# Minibinder mutations against a Scleractinia Apple domain-containing protein

The target is an Apple domain-containing protein from Scleractinia.

Target sequence: MSYFQNILFIADNCRILQFLDAKDGSALEKHVIRTIALNSEHSCRVQCYLENACVSYNFGKRVAGDEVCELNNSTDIQHPDDLKPRVNFIYRGAEKKDLIGEKV

Starting binder: NNFFSSLSEHDKEQIYDLKQDLKIVRKLLKESRKKLRYLIKKNASKKKINKVRKLIALLQKIRRALIIKIHELQQ

Computed backbone of the complex, before any changes:
Amino acid sequence: MSYFQNILFIADNCRILQFLDAKDGSALEKHVIRTIALNSEHSCRVQCYLENACVSYNFGKRVAGDEVCELNNSTDIQHPDDLKPRVNFIYRGAEKKDLIGEKV
Amino acid sequence: NNFFSSLSEHDKEQIYDLKQDLKIVRKLLKESRKKLRYLIKKNASKKKINKVRKLIALLQKIRRALIIKIHELQQ
Repeated sequence: MSYFQNILFIADNCRILQFLDAKDGSALEKHVIRTIALNSEHSCRVQCYLENACVSYNFGKRVAGDEVCELNNSTDIQHPDDLKPRVNFIYRGAEKKDLIGEKV
Repeated sequence: NNFFSSLSEHDKEQIYDLKQDLKIVRKLLKESRKKLRYLIKKNASKKKINKVRKLIALLQKIRRALIIKIHELQQ
């Protein structure tokens, strides 16, 4: 009766997002849940790990000089028409995976 | 080390990125532990203290995940 519960025990593993290649000069619009002044893409990605709803991010330097991290709750796969050109930004979408790389 | 000679350029770049992420997570842990000690010393509310404890636990989980993923890619 409870034989299958041991198989599900691995689900307590820490899960991180598996980010895909950057799309230069792009940003996903209309899905931003948080905007943070950060000075590196790596810091932006760590904030996405920390934000439960985050599945993609836009990172770049606005024309007026600030670097900004925008965390999104959707991806260009779900909303391809919302991925727009944006100078000085990069976009990365992700897949949710567990610690051992298996798809969730 | 034959393992390193078999790594693709893409895999090396991914390992580098994850190592930079890990460096940032370690820095955030250090800062959060300092904040926790400060809040305890000042007798801050349980709500403020527990918020920082939950952040530390989440950062530790992310740190472990990054270490495991880096190790997996290096094999």

None of these binders has been made or tested, and all structures and binding effects are computed predictions.

## Binder helix 1 and the target helix

The bottom line on D21T/K61R is much poorer predicted binding than the starting binder, which serves as the reference. Binder Asp21, in helix 1, hydrogen-bonds to target His42 and Tyr49, forms a salt bridge with Arg45 and rests against Val46. Binder Lys61, in helix 2, lies against target Asn13 and Cys14. The mutant cannot be placed reliably on the target. Losing the carboxylate is a plausible cause, though the pair does not isolate it.

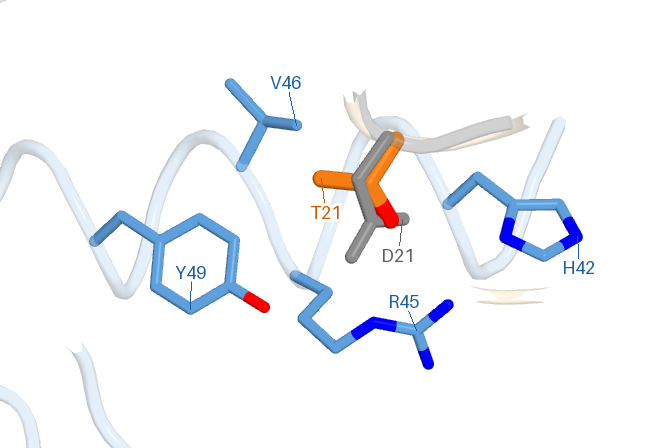
D21T, overlaid on the reference pose near target His42, Arg45, Val46 and Tyr49, with the old side chain gray, the new one orange and target residues blue. The close-ups each come from a single predicted structure, whose polar contacts are dashed; some don't hold up in repeat predictions, and the text doesn't count them.

Against the target, the Q14S/I24L mutant is predicted to perform far worse than the reference. In helix 1, Gln14 only grazes target Gln18, and serine makes no lasting contact. Leu24 keeps the isoleucine's contact with target Val46 and adds Ser43, while binder Ala65 loses target Leu99. These modest changes do not explain so large a drop.

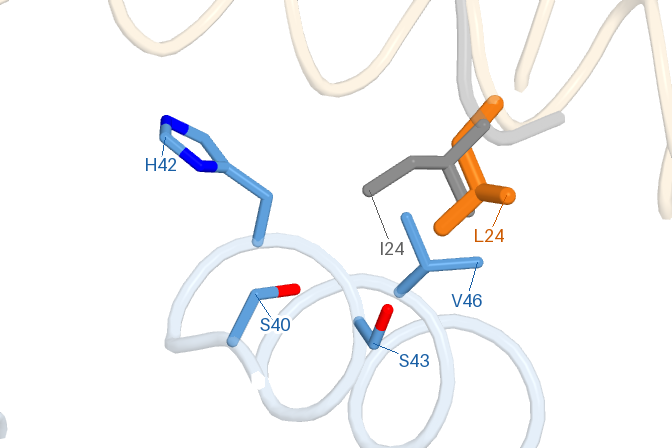
I24L beside target Ser40, His42, Ser43 and Val46.

## Around target Leu50 and His42

For the L58K mutant, predicted affinity rises relative to the reference. Binder Leu58, in helix 2, offers only nonpolar contact with target Leu50. Lysine keeps that contact and adds hydrogen bonds to the Leu50 backbone and to target Asn52, while binder Leu55 and Ala65 gain contact with target Leu50 and Ile16, respectively. A long chain with a polar tip seems to suit a spot where a hydrophobic side chain borders exposed polar groups. L58K is carried forward as the new reference.

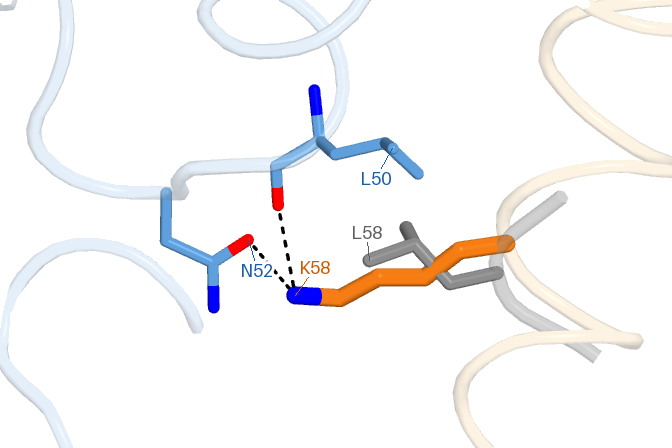
L58K with target Leu50 and Asn52.

The D17W/K58Y mutant is modelled as a looser binder than the reference. In helix 1, Asp17 lies against target His42, and tryptophan spreads further, over Glu41, Arg45 and Arg92. Tyr58, however, gives up the lysine's hydrogen bonds and only brushes target Asn13, Cys14 and Leu50. Either mutation could be responsible, but the tryptophan's wider footprint does not make the pair favorable.

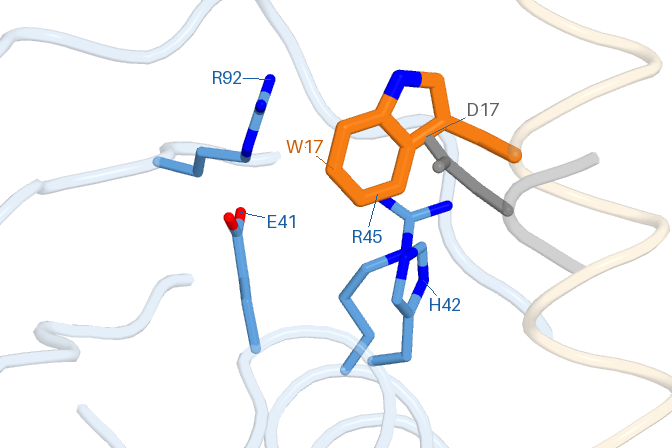
D17W among target Glu41, His42, Arg45 and Arg92.

The predicted interaction with the target suffers badly in the D21S/I24G mutant. Binder Ser21 retains just a hydrogen bond to target Arg45, without the salt bridge or the bonds to His42 and Tyr49. Gly24 scarcely reaches target Val46, whereas isoleucine covers His42, Ser43 and Val46. The binder shifts, and its Asp17 picks up a salt bridge with target Arg92, which evidently cannot make up for the losses.

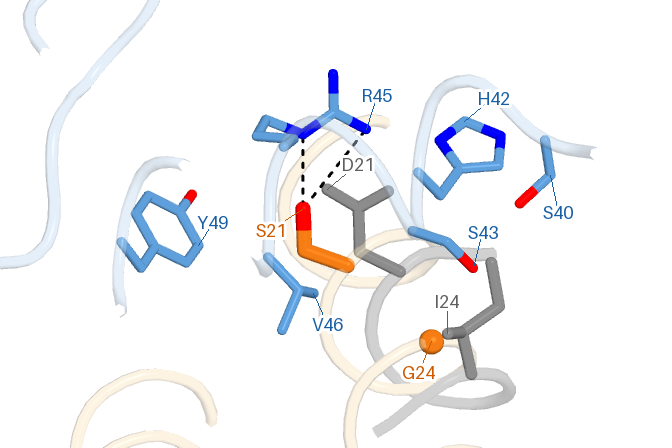
D21S and I24G facing target His42, Ser43, Arg45, Val46 and Tyr49.

For K54Y, the predicted call is essentially no effect on binding. Binder Lys54, in helix 2, has no persistent contact with the target, and tyrosine merely skims target Asn52. The ring probably sits too far out to bury useful surface, and the reference keeps its lysine.

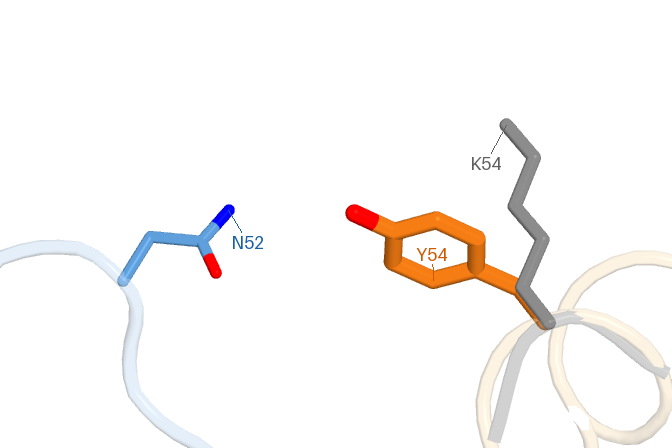
K54Y near target Asn52, with the reference overlaid on the mutant's pose.

D17E/Q20L comes down to poorer predicted binding. The longer Glu17 hydrogen-bonds to target His42 and reaches Arg45 for a salt bridge, while Leu20 lies against His42 much as glutamine does. A hydrogen bond from binder His10 to the target's own Asp21 disappears. The local gains do not account for the decline, a reminder that an added salt bridge need not improve a design.

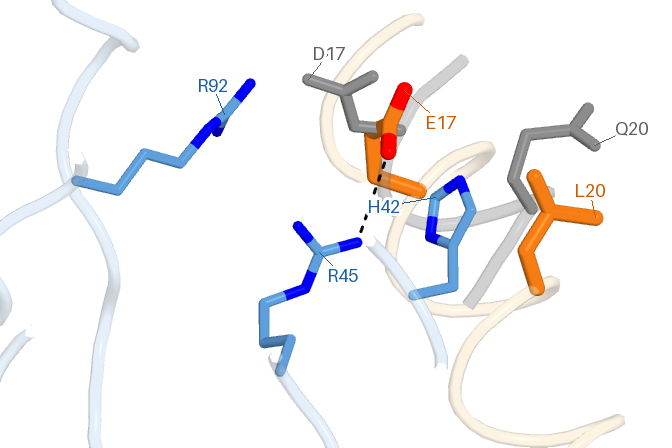
D17E and Q20L beside target His42, Arg45 and Arg92.

## The middle of the interface

The I62K form is predicted to perform far worse against the target than the reference. Binder Ile62, in helix 2, nestles against target Tyr49 and Leu50, and with lysine there no dependable complex emerges. This lone mutation probably forces a charge into a hydrophobic contact, where shedding water is costly. Lysine at position 58, by contrast, has polar partners within reach.

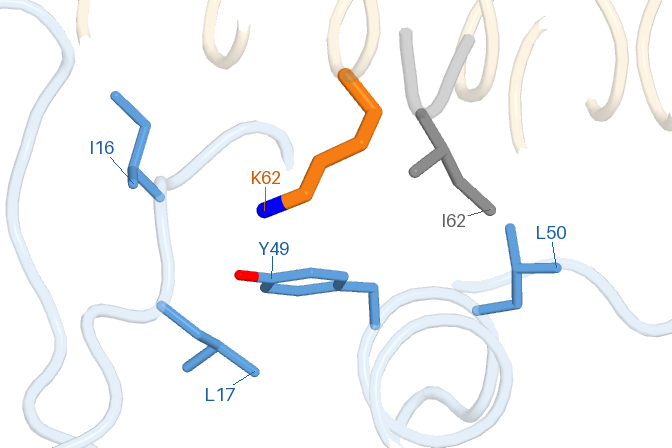
I62K among target Ile16, Leu17, Tyr49 and Leu50.

For the D21R/V25I mutant, predicted affinity falls steeply. Arginine replaces the binder's carboxylate with a long, positive side chain facing target Arg45, and isoleucine enlarges a helix 1 residue that already touches target Val46. The mutant has no trustworthy binding position. Charge repulsion is a reasonable inference, although crowding at position 25 may contribute.

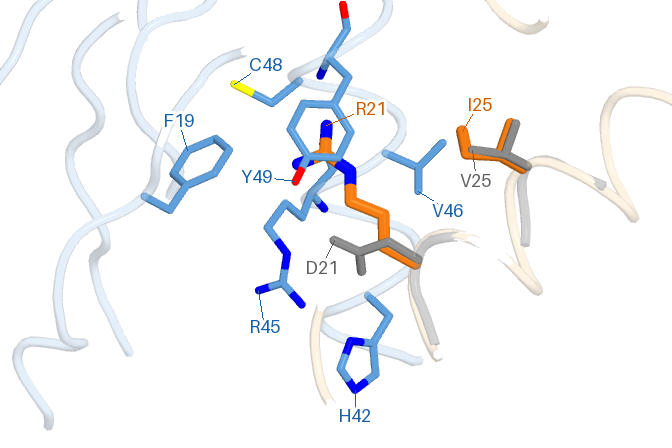
D21R and V25I, overlaid on the reference pose near target His42, Arg45, Val46 and Tyr49.

With D21W/L28R, the result is a far looser predicted binder than the reference. Tryptophan puts a bulky, uncharged ring in place of binder Asp21, and arginine replaces Leu28, which has only glancing contact with target Val46. Again, the binder cannot be placed with any assurance. Every replacement of Asp21 has a partner mutation, but the recurring collapse points to a need for its compact negative charge.

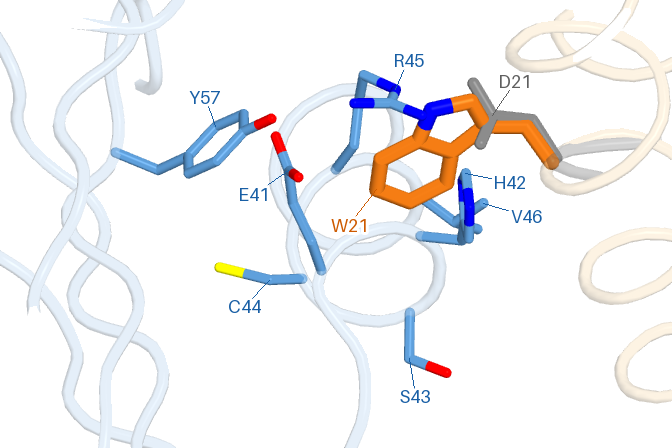
D21W, overlaid on the reference pose near target His42, Ser43, Arg45 and Val46.

The predicted interaction is largely unaffected in the I24G/I68V mutant. Binder position 24 loses its contacts with target His42, Ser43 and Val46, position 68 in helix 2 loses Leu99, and the binder shifts. Neither isoleucine appears essential, though the reference retains both. Because Gly24 is tolerated here, the earlier D21S/I24G decline more likely stems from losing Asp21.

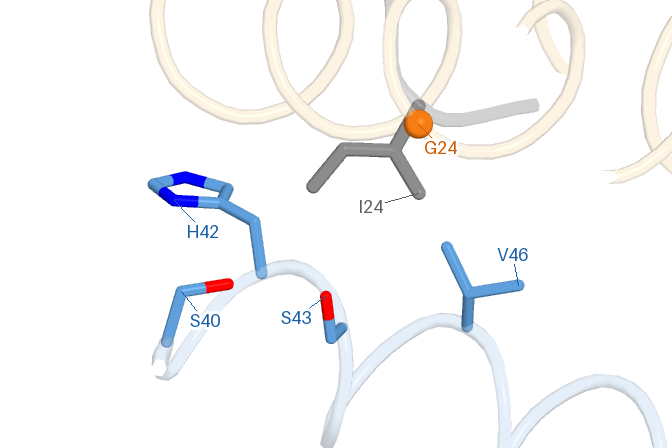
I24G opposite target Ser40, His42, Ser43 and Val46.

## Binder helix 2 and the target loop around Ile16

For A65I/E72D, the predicted call is reduced binding. Binder Ala65 touches target Ile16, and isoleucine extends this to Cys14 and Leu99. Position 72 barely reaches target Leu99 with either acid. Meanwhile, binder Lys69 trades a hydrogen bond to target Gln18 for contact with Ile16. Isoleucine branches close to the backbone and may fit this helical site awkwardly, but E72D cannot be excluded as the cause.

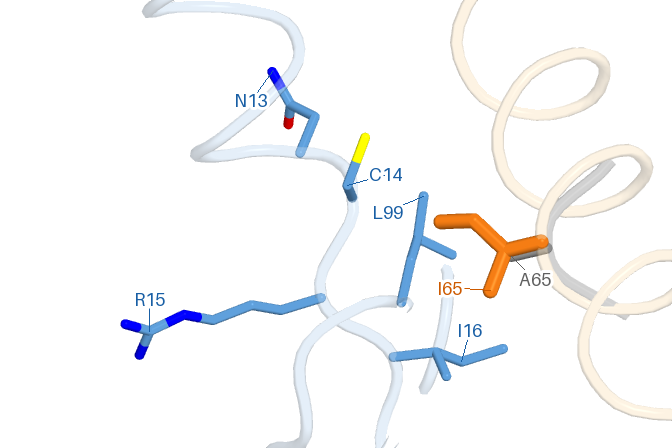
A65I beside target Cys14, Arg15, Ile16 and Leu99.

The bottom line on K19Q/K58Q is about the same predicted binding. Binder position 19, in helix 1, stays clear of the target with either residue. Gln58 preserves the contact with target Leu50 and the hydrogen bond to its backbone, but drops the bond to Asn52. This suggests that reach and a hydrogen-bond donor matter more than positive charge. The reference keeps both lysines.

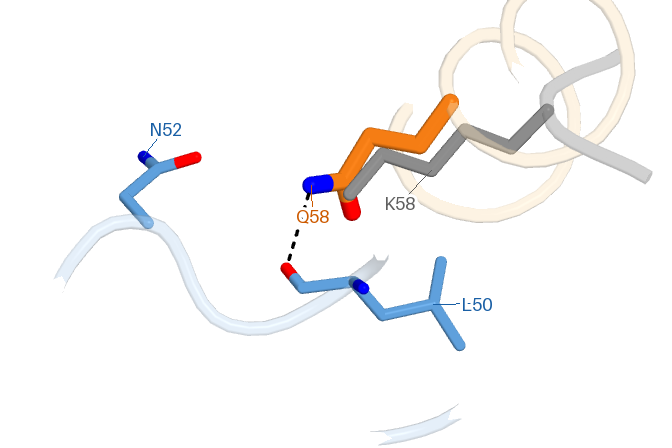
K58Q with target Leu50 and Asn52.

Against the target, the N50F/A65L mutant is predicted to outperform the reference. Binder position 50, in helix 2, makes no sustained contact as asparagine or phenylalanine. Leu65 reaches beyond the alanine's contact with target Ile16 to Arg15 and Ile100. Binder Lys58 and Lys61 also settle against target Cys14, and Gln14 against Gln18, although binder Leu66 leaves target Tyr49. Fuller coverage of the loop is a plausible source of the gain, but this pair alone cannot assign credit. Both mutations enter the new reference.

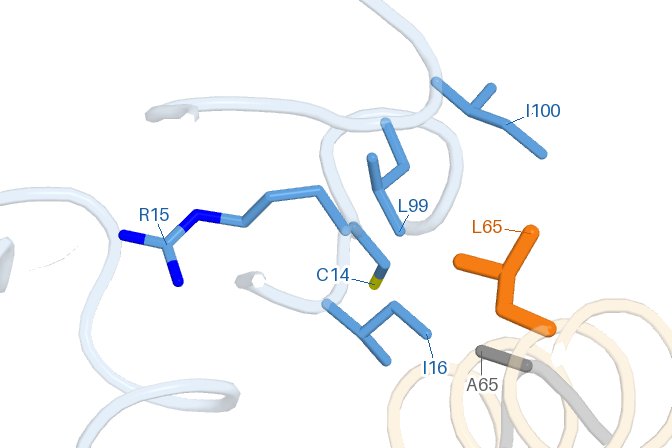
A65L among target Cys14, Arg15, Ile16, Leu99 and Ile100.

For the D17S/L65V mutant, predicted affinity drops far below that of the new reference. Binder Ser17 hydrogen-bonds to target Arg45 instead of His42. Val65 gives up target Arg15 and Ile100 and touches Cys14, Ile16 and Leu99, the same pattern as isoleucine. That resemblance hints that beta-branched residues sit poorly here, though removing the charge at position 17 could also matter.

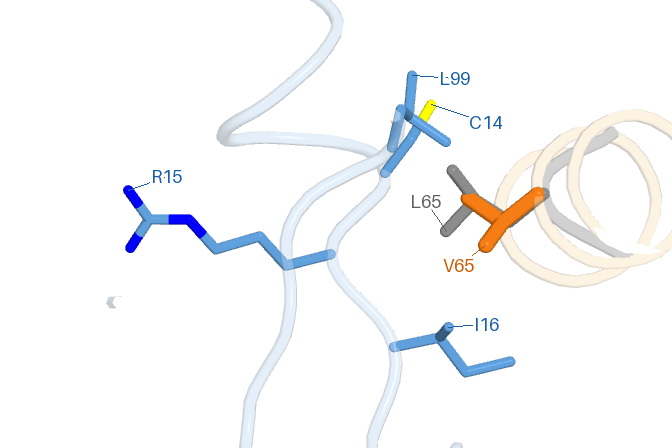
L65V near target Cys14, Arg15, Ile16 and Leu99, with the reference overlaid on the mutant's pose.

L65E yields a binder predicted to be about as tight as the reference. Glutamate still lies along target Arg15 and Ile16, and exchanges the Ile100 contact for a hydrogen bond to the Ile16 backbone. Binder Lys61 also gains a bond to the backbone of target Cys14. The site therefore seems not to demand a hydrophobic residue. Glutamate and leucine share similar reach and no branch at the beta carbon, which may be what counts. Leu65 stays.

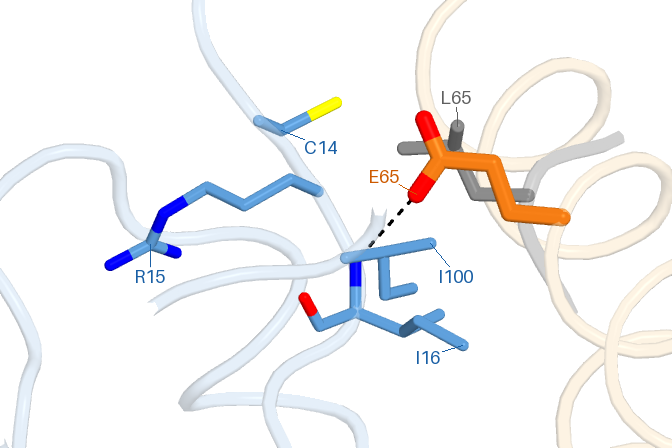
L65E beside target Cys14, Arg15, Ile16 and Ile100.

## The rim of the interface

The modelled interaction is essentially unaffected by A57V. Neither alanine nor valine at this helix 2 position holds a contact with the target, so the added bulk has little to act on. Binder Gln14 loses touch with target Gln18 at no evident cost, and the reference stands.

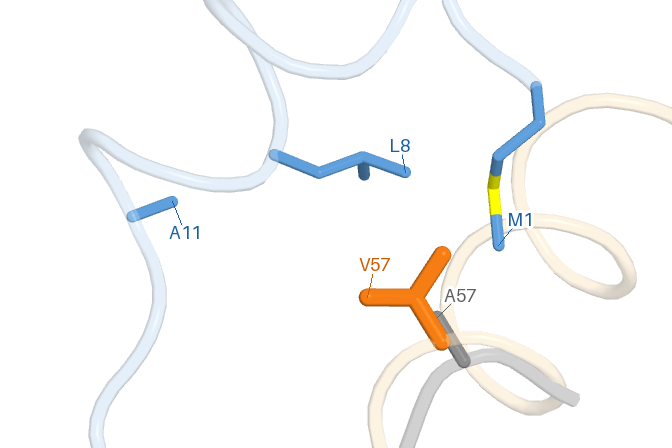
A57V with target Met1, Leu8 and Ala11.

For S6Q/K61I, the predicted call is no appreciable change in binding. Binder position 6 lies in a loop and does not engage the target with either residue. Lys61 hydrogen-bonds to the backbone of target Asp12 and rests on Cys14, whereas isoleucine makes nonpolar contact with Ile10, Ala11 and Cys14. The polar and hydrophobic arrangements appear roughly equivalent, and neither mutation is kept.

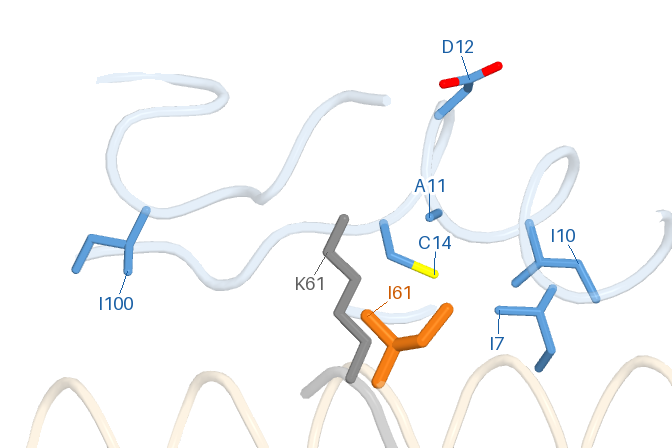
K61I beside target Ile10, Ala11, Asp12 and Cys14.

The reversion F50N leaves predicted binding about the same. Binder position 50 again makes no lasting contact with either side chain. This separates the earlier pair: phenylalanine appears dispensable, leaving A65L as the likely source of that improvement. The reference retains Phe50.

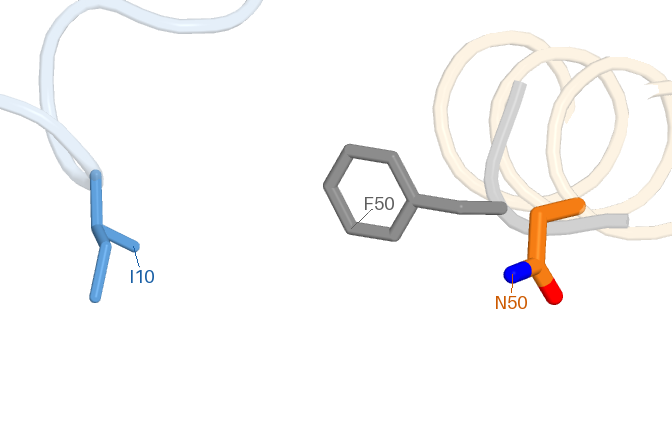
F50N with target Ile10.

## What this target wants from a binder

The best design carries N50F/L58K/A65L. It is predicted to bind far better than the starting binder, with a confidently modelled interface.

Final binder: NNFFSSLSEHDKEQIYDLKQDLKIVRKLLKESRKKLRYLIKKNASKKKIFKVRKLIAKLQKIRRLLIIKIHELQQ

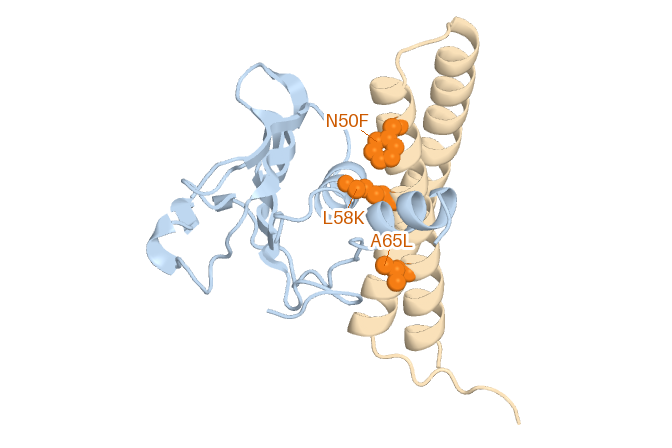
The final complex, with the target pale blue, the binder pale orange and side chains that differ from the start as orange spheres.

On helix 1, the predictions favor aspartate at binder position 21, paired with target Arg45 and hydrogen-bonded to Tyr49. Threonine, serine, arginine and tryptophan all accompany large predicted losses there. Asp17 and Gln20, which meet target His42, are also worth keeping, although their replacements appear only in pairs. Ile24 and Val25 cover target Val46, with Ile24 apparently the kind of contact that can be spared.

On helix 2, the predictions favor a hydrophobic residue at position 62, as Ile62 provides against target Tyr49 and Leu50, and strongly disfavor lysine. Position 58 prefers a long side chain with a polar tip, lysine or glutamine, although in the final model Lys58 simply rests against target Cys14 and Leu50 without its earlier hydrogen bonds. Position 65 does best with leucine or glutamate reaching target Arg15 and Ile16. Valine and isoleucine there, and tyrosine at 58, are best avoided, on the more limited evidence of paired mutations.

Binder position 61 accepts lysine or isoleucine, while the mutations at 6, 19, 50, 54, 57 and 68 show little predicted effect. Overall, the predictions favor preserving the Asp21 network and the Ile62 contact, then fitting the side chains at 58 and 65 to the neighboring target surface.